Minibinder design against a Herbaspirillum response regulator

The target is a response regulator from Herbaspirillum, possibly a single domain of the full protein.

Target sequence: MKEEASVARCLLVVEDNEEVRSILVDAFEAAGYCVLYAGHGEEAFEVMGRSKCKVDVIITDLRMPVMDGLEFAIKIRSERRYAEIPMVLLSATPIRSSTENLAVFSAVLLKPCSLTRLISTVAAVCATKRE

The starting design is a two-helix minibinder of 68 residues: MSEEELELFIRRAEQFIENLQERAFRLLAALRAGEDPEEAFRRFRKNIAFLISQFREILEIAREALRQ

Computed backbone of the complex, before any changes:
Amino acid sequence: MKEEASVARCLLVVEDNEEVRSILVDAFEAAGYCVLYAGHGEEAFEVMGRSKCKVDVIITDLRMPVMDGLEFAIKIRSERRYAEIPMVLLSATPIRSSTENLAVFSAVLLKPCSLTRLISTVAAVCATKRE
Amino acid sequence: MSEEELELFIRRAEQFIENLQERAFRLLAALRAGEDPEEAFRRFRKNIAFLISQFREILEIAREALRQ
């Protein structure tokens, strides 16, 4: 069977700090991703809704204005068209473990985290989704 | 700032130092392996900037805890 294949993976970066966002965009573009970005969860929904690229993976911070990363992730899982998108949380604080909270994220990384580890983690969650 | 919060901060600072040491090691290794120096330094600077920005957030969280 000949399947259409994604030529480039599309990454959404949800990060309120412009300097950090710019570093992430540059690093993932260099790694071959098509990169979209937003400063918080509500903007992220707007970006996803108007984008012609189907988002394959999301990186989100936990602490953000307007809509934090957990609320954003829960809303993503509740949207039929987005529910299967793997999400990577990059958090400055530990999240107390609960099965429901951790289940929304495909991976959780604690800051400080290297770009190398973040990029490899994103690649791994994308590979799991493709199976 | 509670003892638990201070312990978490110390662990995060230790991880930050380890990440910086790893970046320095990888830069030296890349130059010794003959990688283009301009590319090796560009990658090094980007990684360092990312680590620094994350640690500034950790410091701000610690400052908030001290104001309590």

The site on the target combines a hydrophobic helical patch (Val20, Ile23, Leu24, Leu115 and Leu118), a loop from Lys111 to Ser114, and a neighboring loop from Ala92 to Pro94. All structures and outcomes here come from computation, and no affinity has been measured. Each mutant is built on and compared with the reference, meaning the best design so far.

The first mutant combines R12F, N19D and E57Q. Binder Arg12 hydrogen-bonds to the backbone of target Ala92 and Lys111, Asn19 grazes target Pro112 and Ser114, and Glu57 forms a salt bridge with target Lys111. After these swaps, the binder is predicted to show a large loss in affinity, and none is kept. Phe12 lies against target Lys111 and Pro112 without the backbone bonds, while Asp19 only brushes Pro112. Gln57 hydrogen-bonds to target Glu15 and Lys111 but has no charge to pair. Either polar loss could matter, and this mutant cannot separate them.

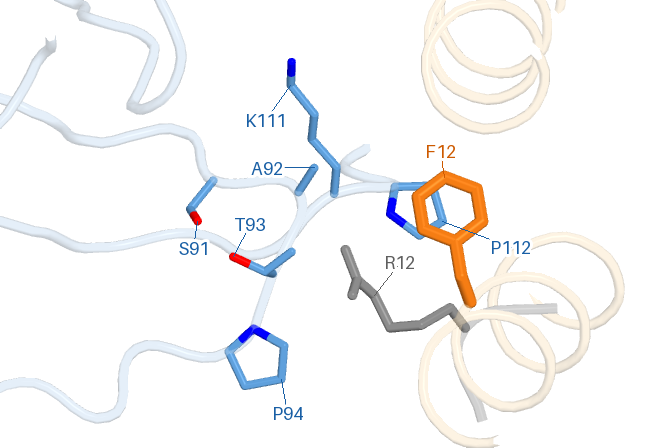
R12F beside target Ala92, Lys111 and Pro112, with the old side chain in gray, the new one in orange and target residues in blue. Throughout, dashed lines are the polar contacts of just the one model drawn; the description keeps to bonds found in a majority of the models.

E57S changes only binder Glu57, in the second helix, which rests on target Ala92 and pairs with Lys111 while sitting near the like-charged Asp61. In the model, this variant engages the target less strongly than the reference does and is dropped. Ser57 scarcely reaches either Ala92 or Lys111. The salt bridge is probably worth more than any relief from repulsion by Asp61.

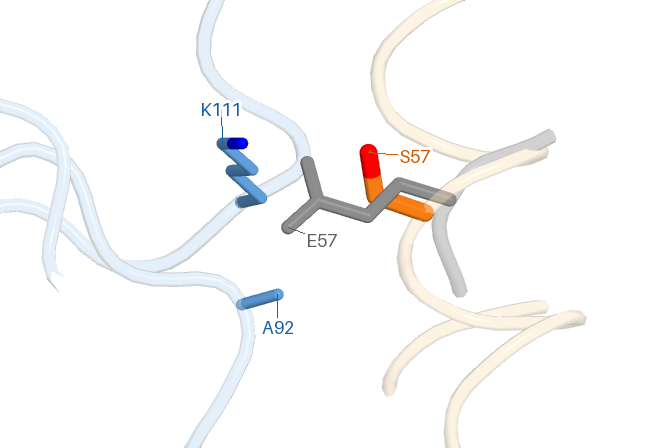
E57S with target Ala92 and Lys111.

E57K reverses the charge of the same binder glutamate, between target Lys111 and Asp61. With this swap, the binder may well bind much less avidly, according to the prediction, so Glu57 stays. Lys57 makes only glancing contact with target Asp16, Arg63, Ala92 and Lys111. It likely does worse than serine because it both removes the salt bridge and brings a positive charge near Lys111 and Arg63.

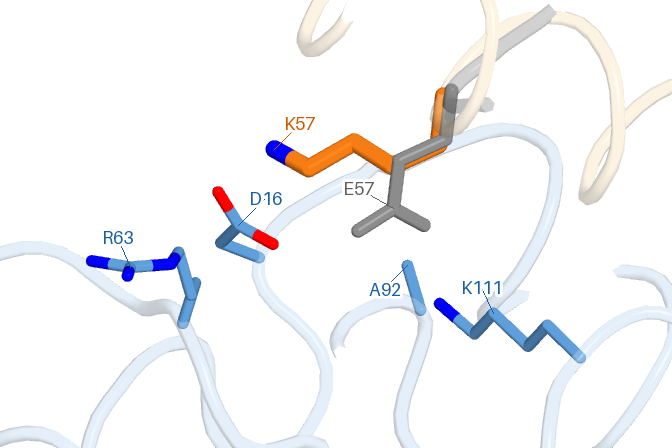
E57K among target Asp16, Arg63, Ala92 and Lys111.

Next come R12K, N47S and A49V. Binder Arg12 bonds to both target loops, Asn47 leans on target Leu115, and Ala49 skims target Ile23. This binder is expected to bind about as avidly as the reference, which remains unchanged. Lys12 retains the bond to the target's Ala92 backbone and rests on Pro112, but loses the bond to Lys111. Ser47 draws back from Leu115, and Val49 meets target Glu19 and Ile23 as binder Phe50 loses contact with Ile23. Small gains and losses may cancel.

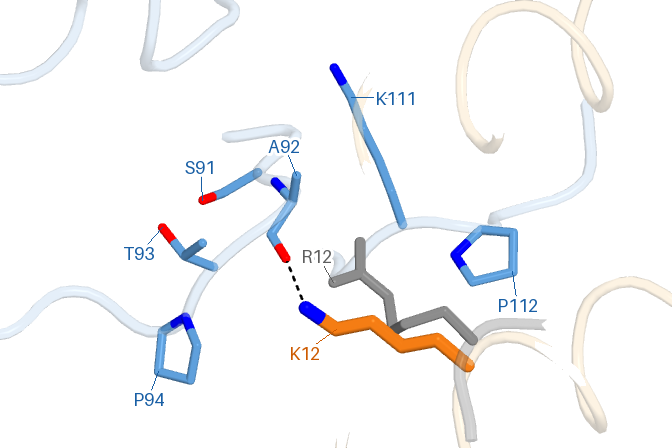
R12K near target Ala92, Lys111 and Pro112.

N47S alone shortens the binder asparagine that leans on target Leu115. After this swap, the binder shows predicted parity in affinity with the reference, and Asn47 is retained. Ser47 hardly reaches the leucine, while binder Phe16 picks up contact with target Pro112. The asparagine's packing appears to contribute little.

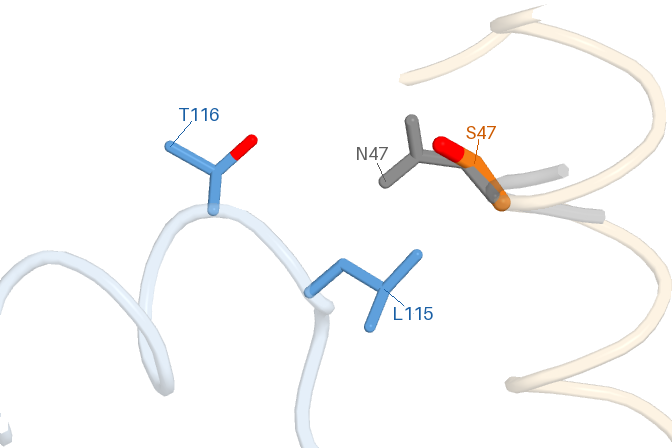
N47S beside target Leu115 and Thr116.

R12Y, F50L and L51Q alter both helices. Binder Arg12 supplies the backbone bonds, Phe50 sits among target Val20, Ile23, Leu24, Ser114 and Leu115, and Leu51 lightly meets the target loop from Pro112 to Ser114. This variant is computed to engage the target far less strongly than the reference and is discarded. The model cannot place it reliably, so its contacts are unknown. Losing the arginine's bonds while shrinking the side chain in the hydrophobic patch is a plausible cause, but no one swap can be blamed.

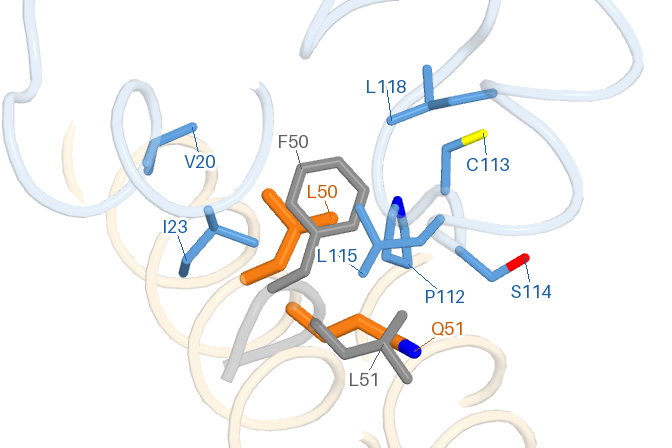
F50L and L51Q with target Val20, Ile23, Pro112, Cys113, Ser114, Leu115 and Leu118.

Another mutant carries A33G, K46R and S53H. Binder Ala33 has no lasting contact with the target, Lys46 grazes target Ile23, Asp26 and Leu115, and Ser53 just reaches target Val20. With these swaps, the binder is predicted to bind more avidly, and it becomes the reference with all three. Arg46 lies against target Ala27 and Leu115, and His53 hydrogen-bonds to target Glu19 while packing against it and Val20. Binder Phe50 also reaches target Leu118, while Gly33 stays out of contact. The larger side chains probably fill out the rim of the hydrophobic patch, though none of the swaps is tested alone.

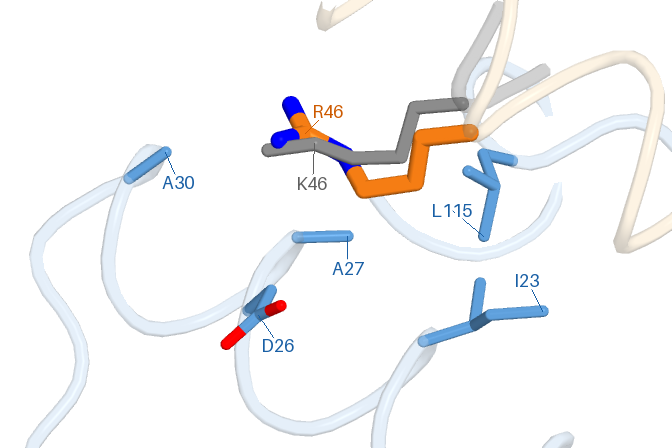
K46R with target Ile23, Asp26, Ala27, Ala30 and Leu115.

R12Q replaces the binder arginine that bonds to the backbone of target Ala92 and Lys111. The binder with this swap should, by the model, bind more avidly than the reference, and Gln12 is carried forward. Glutamine preserves the bonds to both residues and adds packing against target Pro112, while binder Asn19 gains a hydrogen bond to that proline's backbone. The position seems to need hydrogen bonding rather than charge. A shorter, neutral side chain may also fit better beside the target's positive Lys111.

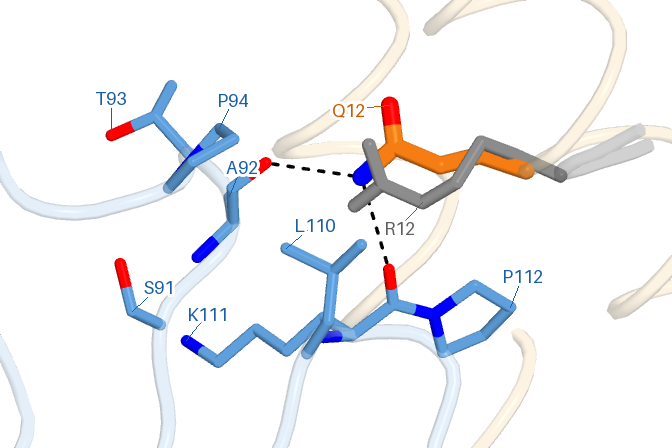
R12Q with target Ala92, Thr93, Pro94, Lys111 and Pro112.

Q15E puts a charge on binder Gln15, which rests against target Pro112. After this swap, the computed affinity is about level with that of the reference, and the swap is not adopted. Glu15 packs against the same proline, although binder Asn19 loses its backbone bond. The similar shapes of glutamine and glutamate likely explain the tolerance, and the Asn19 bond appears dispensable here.

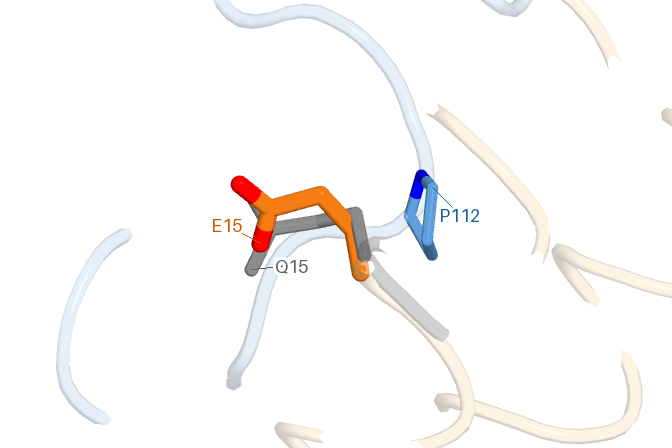
Q15E beside target Pro112.

N19A, F50Y and I61F come together. Binder Asn19 bonds to the target's Pro112 backbone, Phe50 occupies the hydrophobic patch as far as target Leu90 and Leu118, and Ile61 lies on target Arg63 and Thr93. This variant is modelled to engage the target less strongly than the reference and is set aside. Ala19 loses contact, Tyr50 no longer packs against Leu90 or Leu118, and Phe61 adds target Ala92 to its neighbors. A hydroxyl among leucines is a likely cost, but the other swaps may share the responsibility.

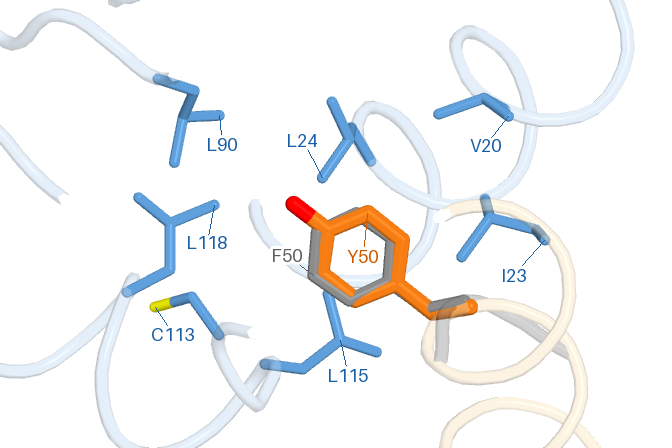
F50Y among target Val20, Ile23, Leu24, Leu90, Leu115 and Leu118.

E22Q neutralizes binder Glu22, a first-helix residue with no regular target partner. With this swap, the binder is expected to bind much as before, so the reference stands. Gln22 is equally detached, which probably explains why the charge makes little difference.

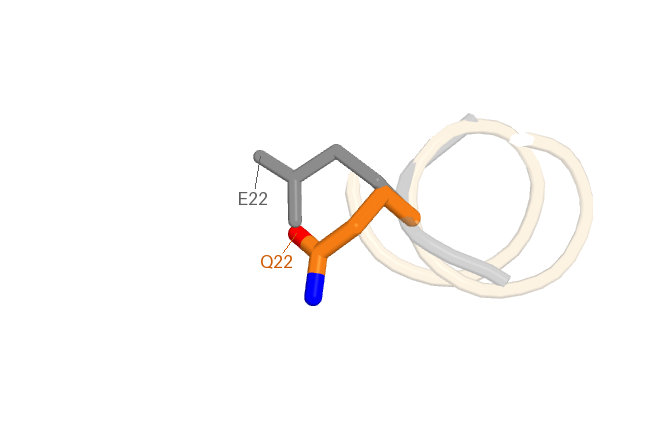
E22Q, with no target residue near enough to be drawn.

E3R, L6M and F44Y change binder Glu3 and Leu6 in the first helix and Phe44 in the second, none of which holds a contact with the target. This binder should match the reference in predicted affinity, and the swaps are left behind. The replacements also stay clear of the target, so even a charge reversal seems to go unnoticed.

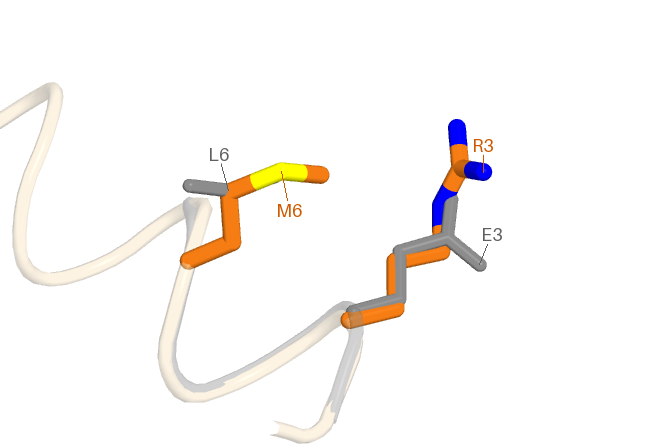
E3R and L6M, with no target residue close enough to show.

A13S adds a hydroxyl to binder Ala13, which adjoins Gln12 but makes no stable target contact. After this swap, the model gives parity in affinity with the reference, and alanine stays. Ser13 finds no target partner either, so the hydroxyl apparently has nothing to add.

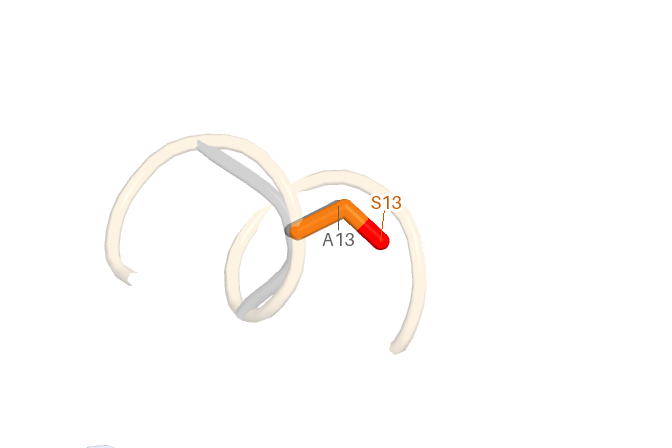
A13S, with no target residue within drawing range.

Q12F replaces binder Gln12, which bonds to the backbone of target Ala92 and Lys111 and rests on Pro112. This variant is predicted to engage the target far less strongly than the reference and is rejected. Phe12 packs against Lys111 and Pro112 but cannot make the hydrogen bonds. Other contacts shift too: binder Asn19 loses its bond to target Pro112, Phe50 leaves target Leu90, and Ile58 leaves target Lys111. A new bond from binder Asn47 to the target's Leu115 backbone does not compensate. The ring probably leaves backbone groups unsatisfied and disturbs the fit, consistent with the earlier mutants carrying an aromatic residue here.

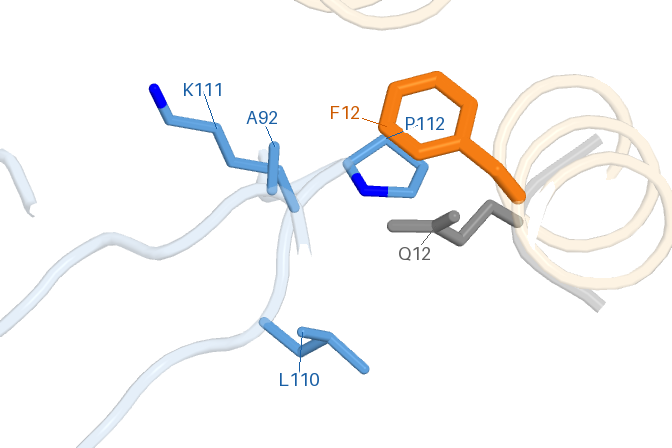
Q12F with target Ala92, Leu110, Lys111 and Pro112.

F50Y, L51N and E57D all fall in the second helix. Binder Phe50 fills the hydrophobic patch, Leu51 brushes target Pro112 to Ser114, and Glu57 rests on target Ala92 while pairing with Lys111. With these swaps, the prediction is that the binder binds less avidly, and none is kept. Tyr50 again loses target Leu90 and Leu118, and this time Ser114 too, while Asn51 only skims Pro112. Asp57 holds the salt bridge but loses the packing on Ala92. The recurring pattern casts suspicion on tyrosine, although F50Y is never isolated.

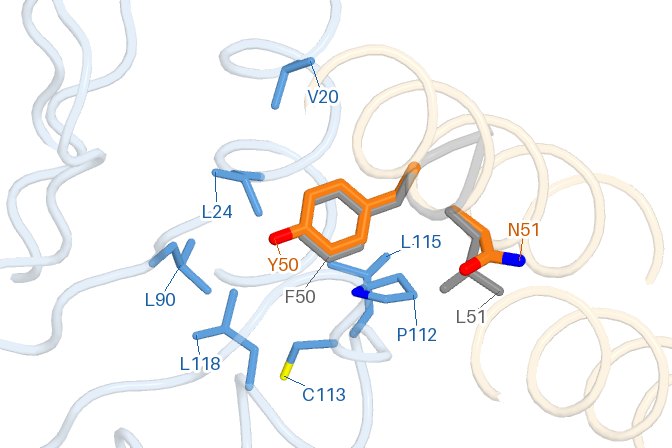
F50Y and L51N with target Val20, Leu24, Leu90, Pro112, Cys113, Leu115 and Leu118.

F16Y, R26T and E64Y act around the edge of the interface. Binder Phe16 lies on target Pro112, Arg26 grazes target Thr116, and Glu64 forms a salt bridge with target Arg63. This binder is expected to bind about as avidly as the reference, which is retained. Tyr16 only brushes the proline, and Thr26 and Tyr64 make no lasting contact. The contacts alone do not explain why these losses cost so little, though outlying salt bridges are often weak in water.

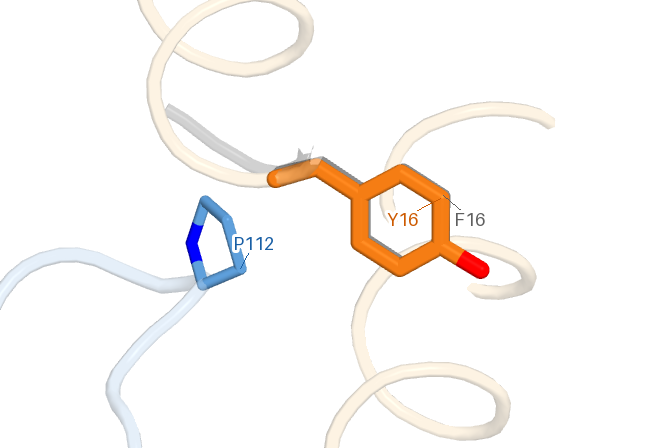
F16Y next to target Pro112.

The best design overall carries R12Q, A33G, K46R and S53H. It is predicted to bind far more strongly than the starting design, and its interface is modelled with confidence.

Final sequence: MSEEELELFIRQAEQFIENLQERAFRLLAALRGGEDPEEAFRRFRRNIAFLIHQFREILEIAREALRQ

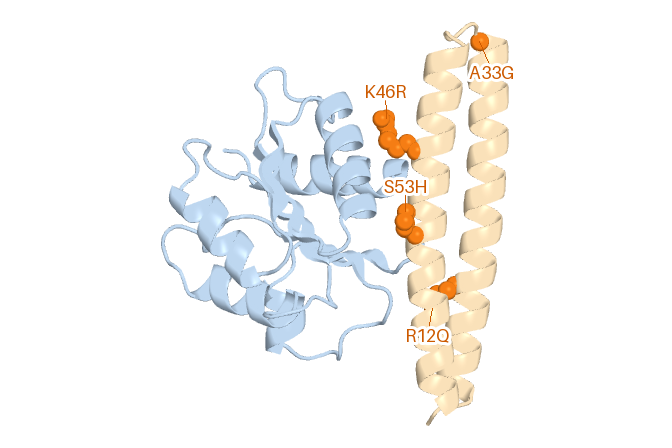
The final complex, with the target in pale blue, the binder in pale orange and side chains that differ from the start as orange spheres.

The predictions favor a binder that pairs precise polar contacts at the target's loops with a well-filled hydrophobic patch. Binder position 12 needs a side chain that can hydrogen-bond to the backbone of target Ala92 and Lys111, and glutamine is the best of those tried. Position 57 favors glutamate, which pairs with target Lys111 and reaches Ala92. Phenylalanine is the safest choice at position 50, among target Val20, Ile23, Leu24, Leu90, Leu115 and Leu118, although its alternatives appear only alongside other swaps. Binder Arg46 and His53 are favored as part of a set, covering the rim at target Ala27 and Glu19. Binder Gln54 bonds to the target's Cys113 backbone in both the starting and final designs, but is never varied.

The predictions argue against an aromatic ring at binder position 12, against serine or lysine at 57 and, less firmly, against tyrosine at 50. They tolerate the swaps tried at binder positions 15 and 47, and show no gain from the mutants that change only residues away from the interface.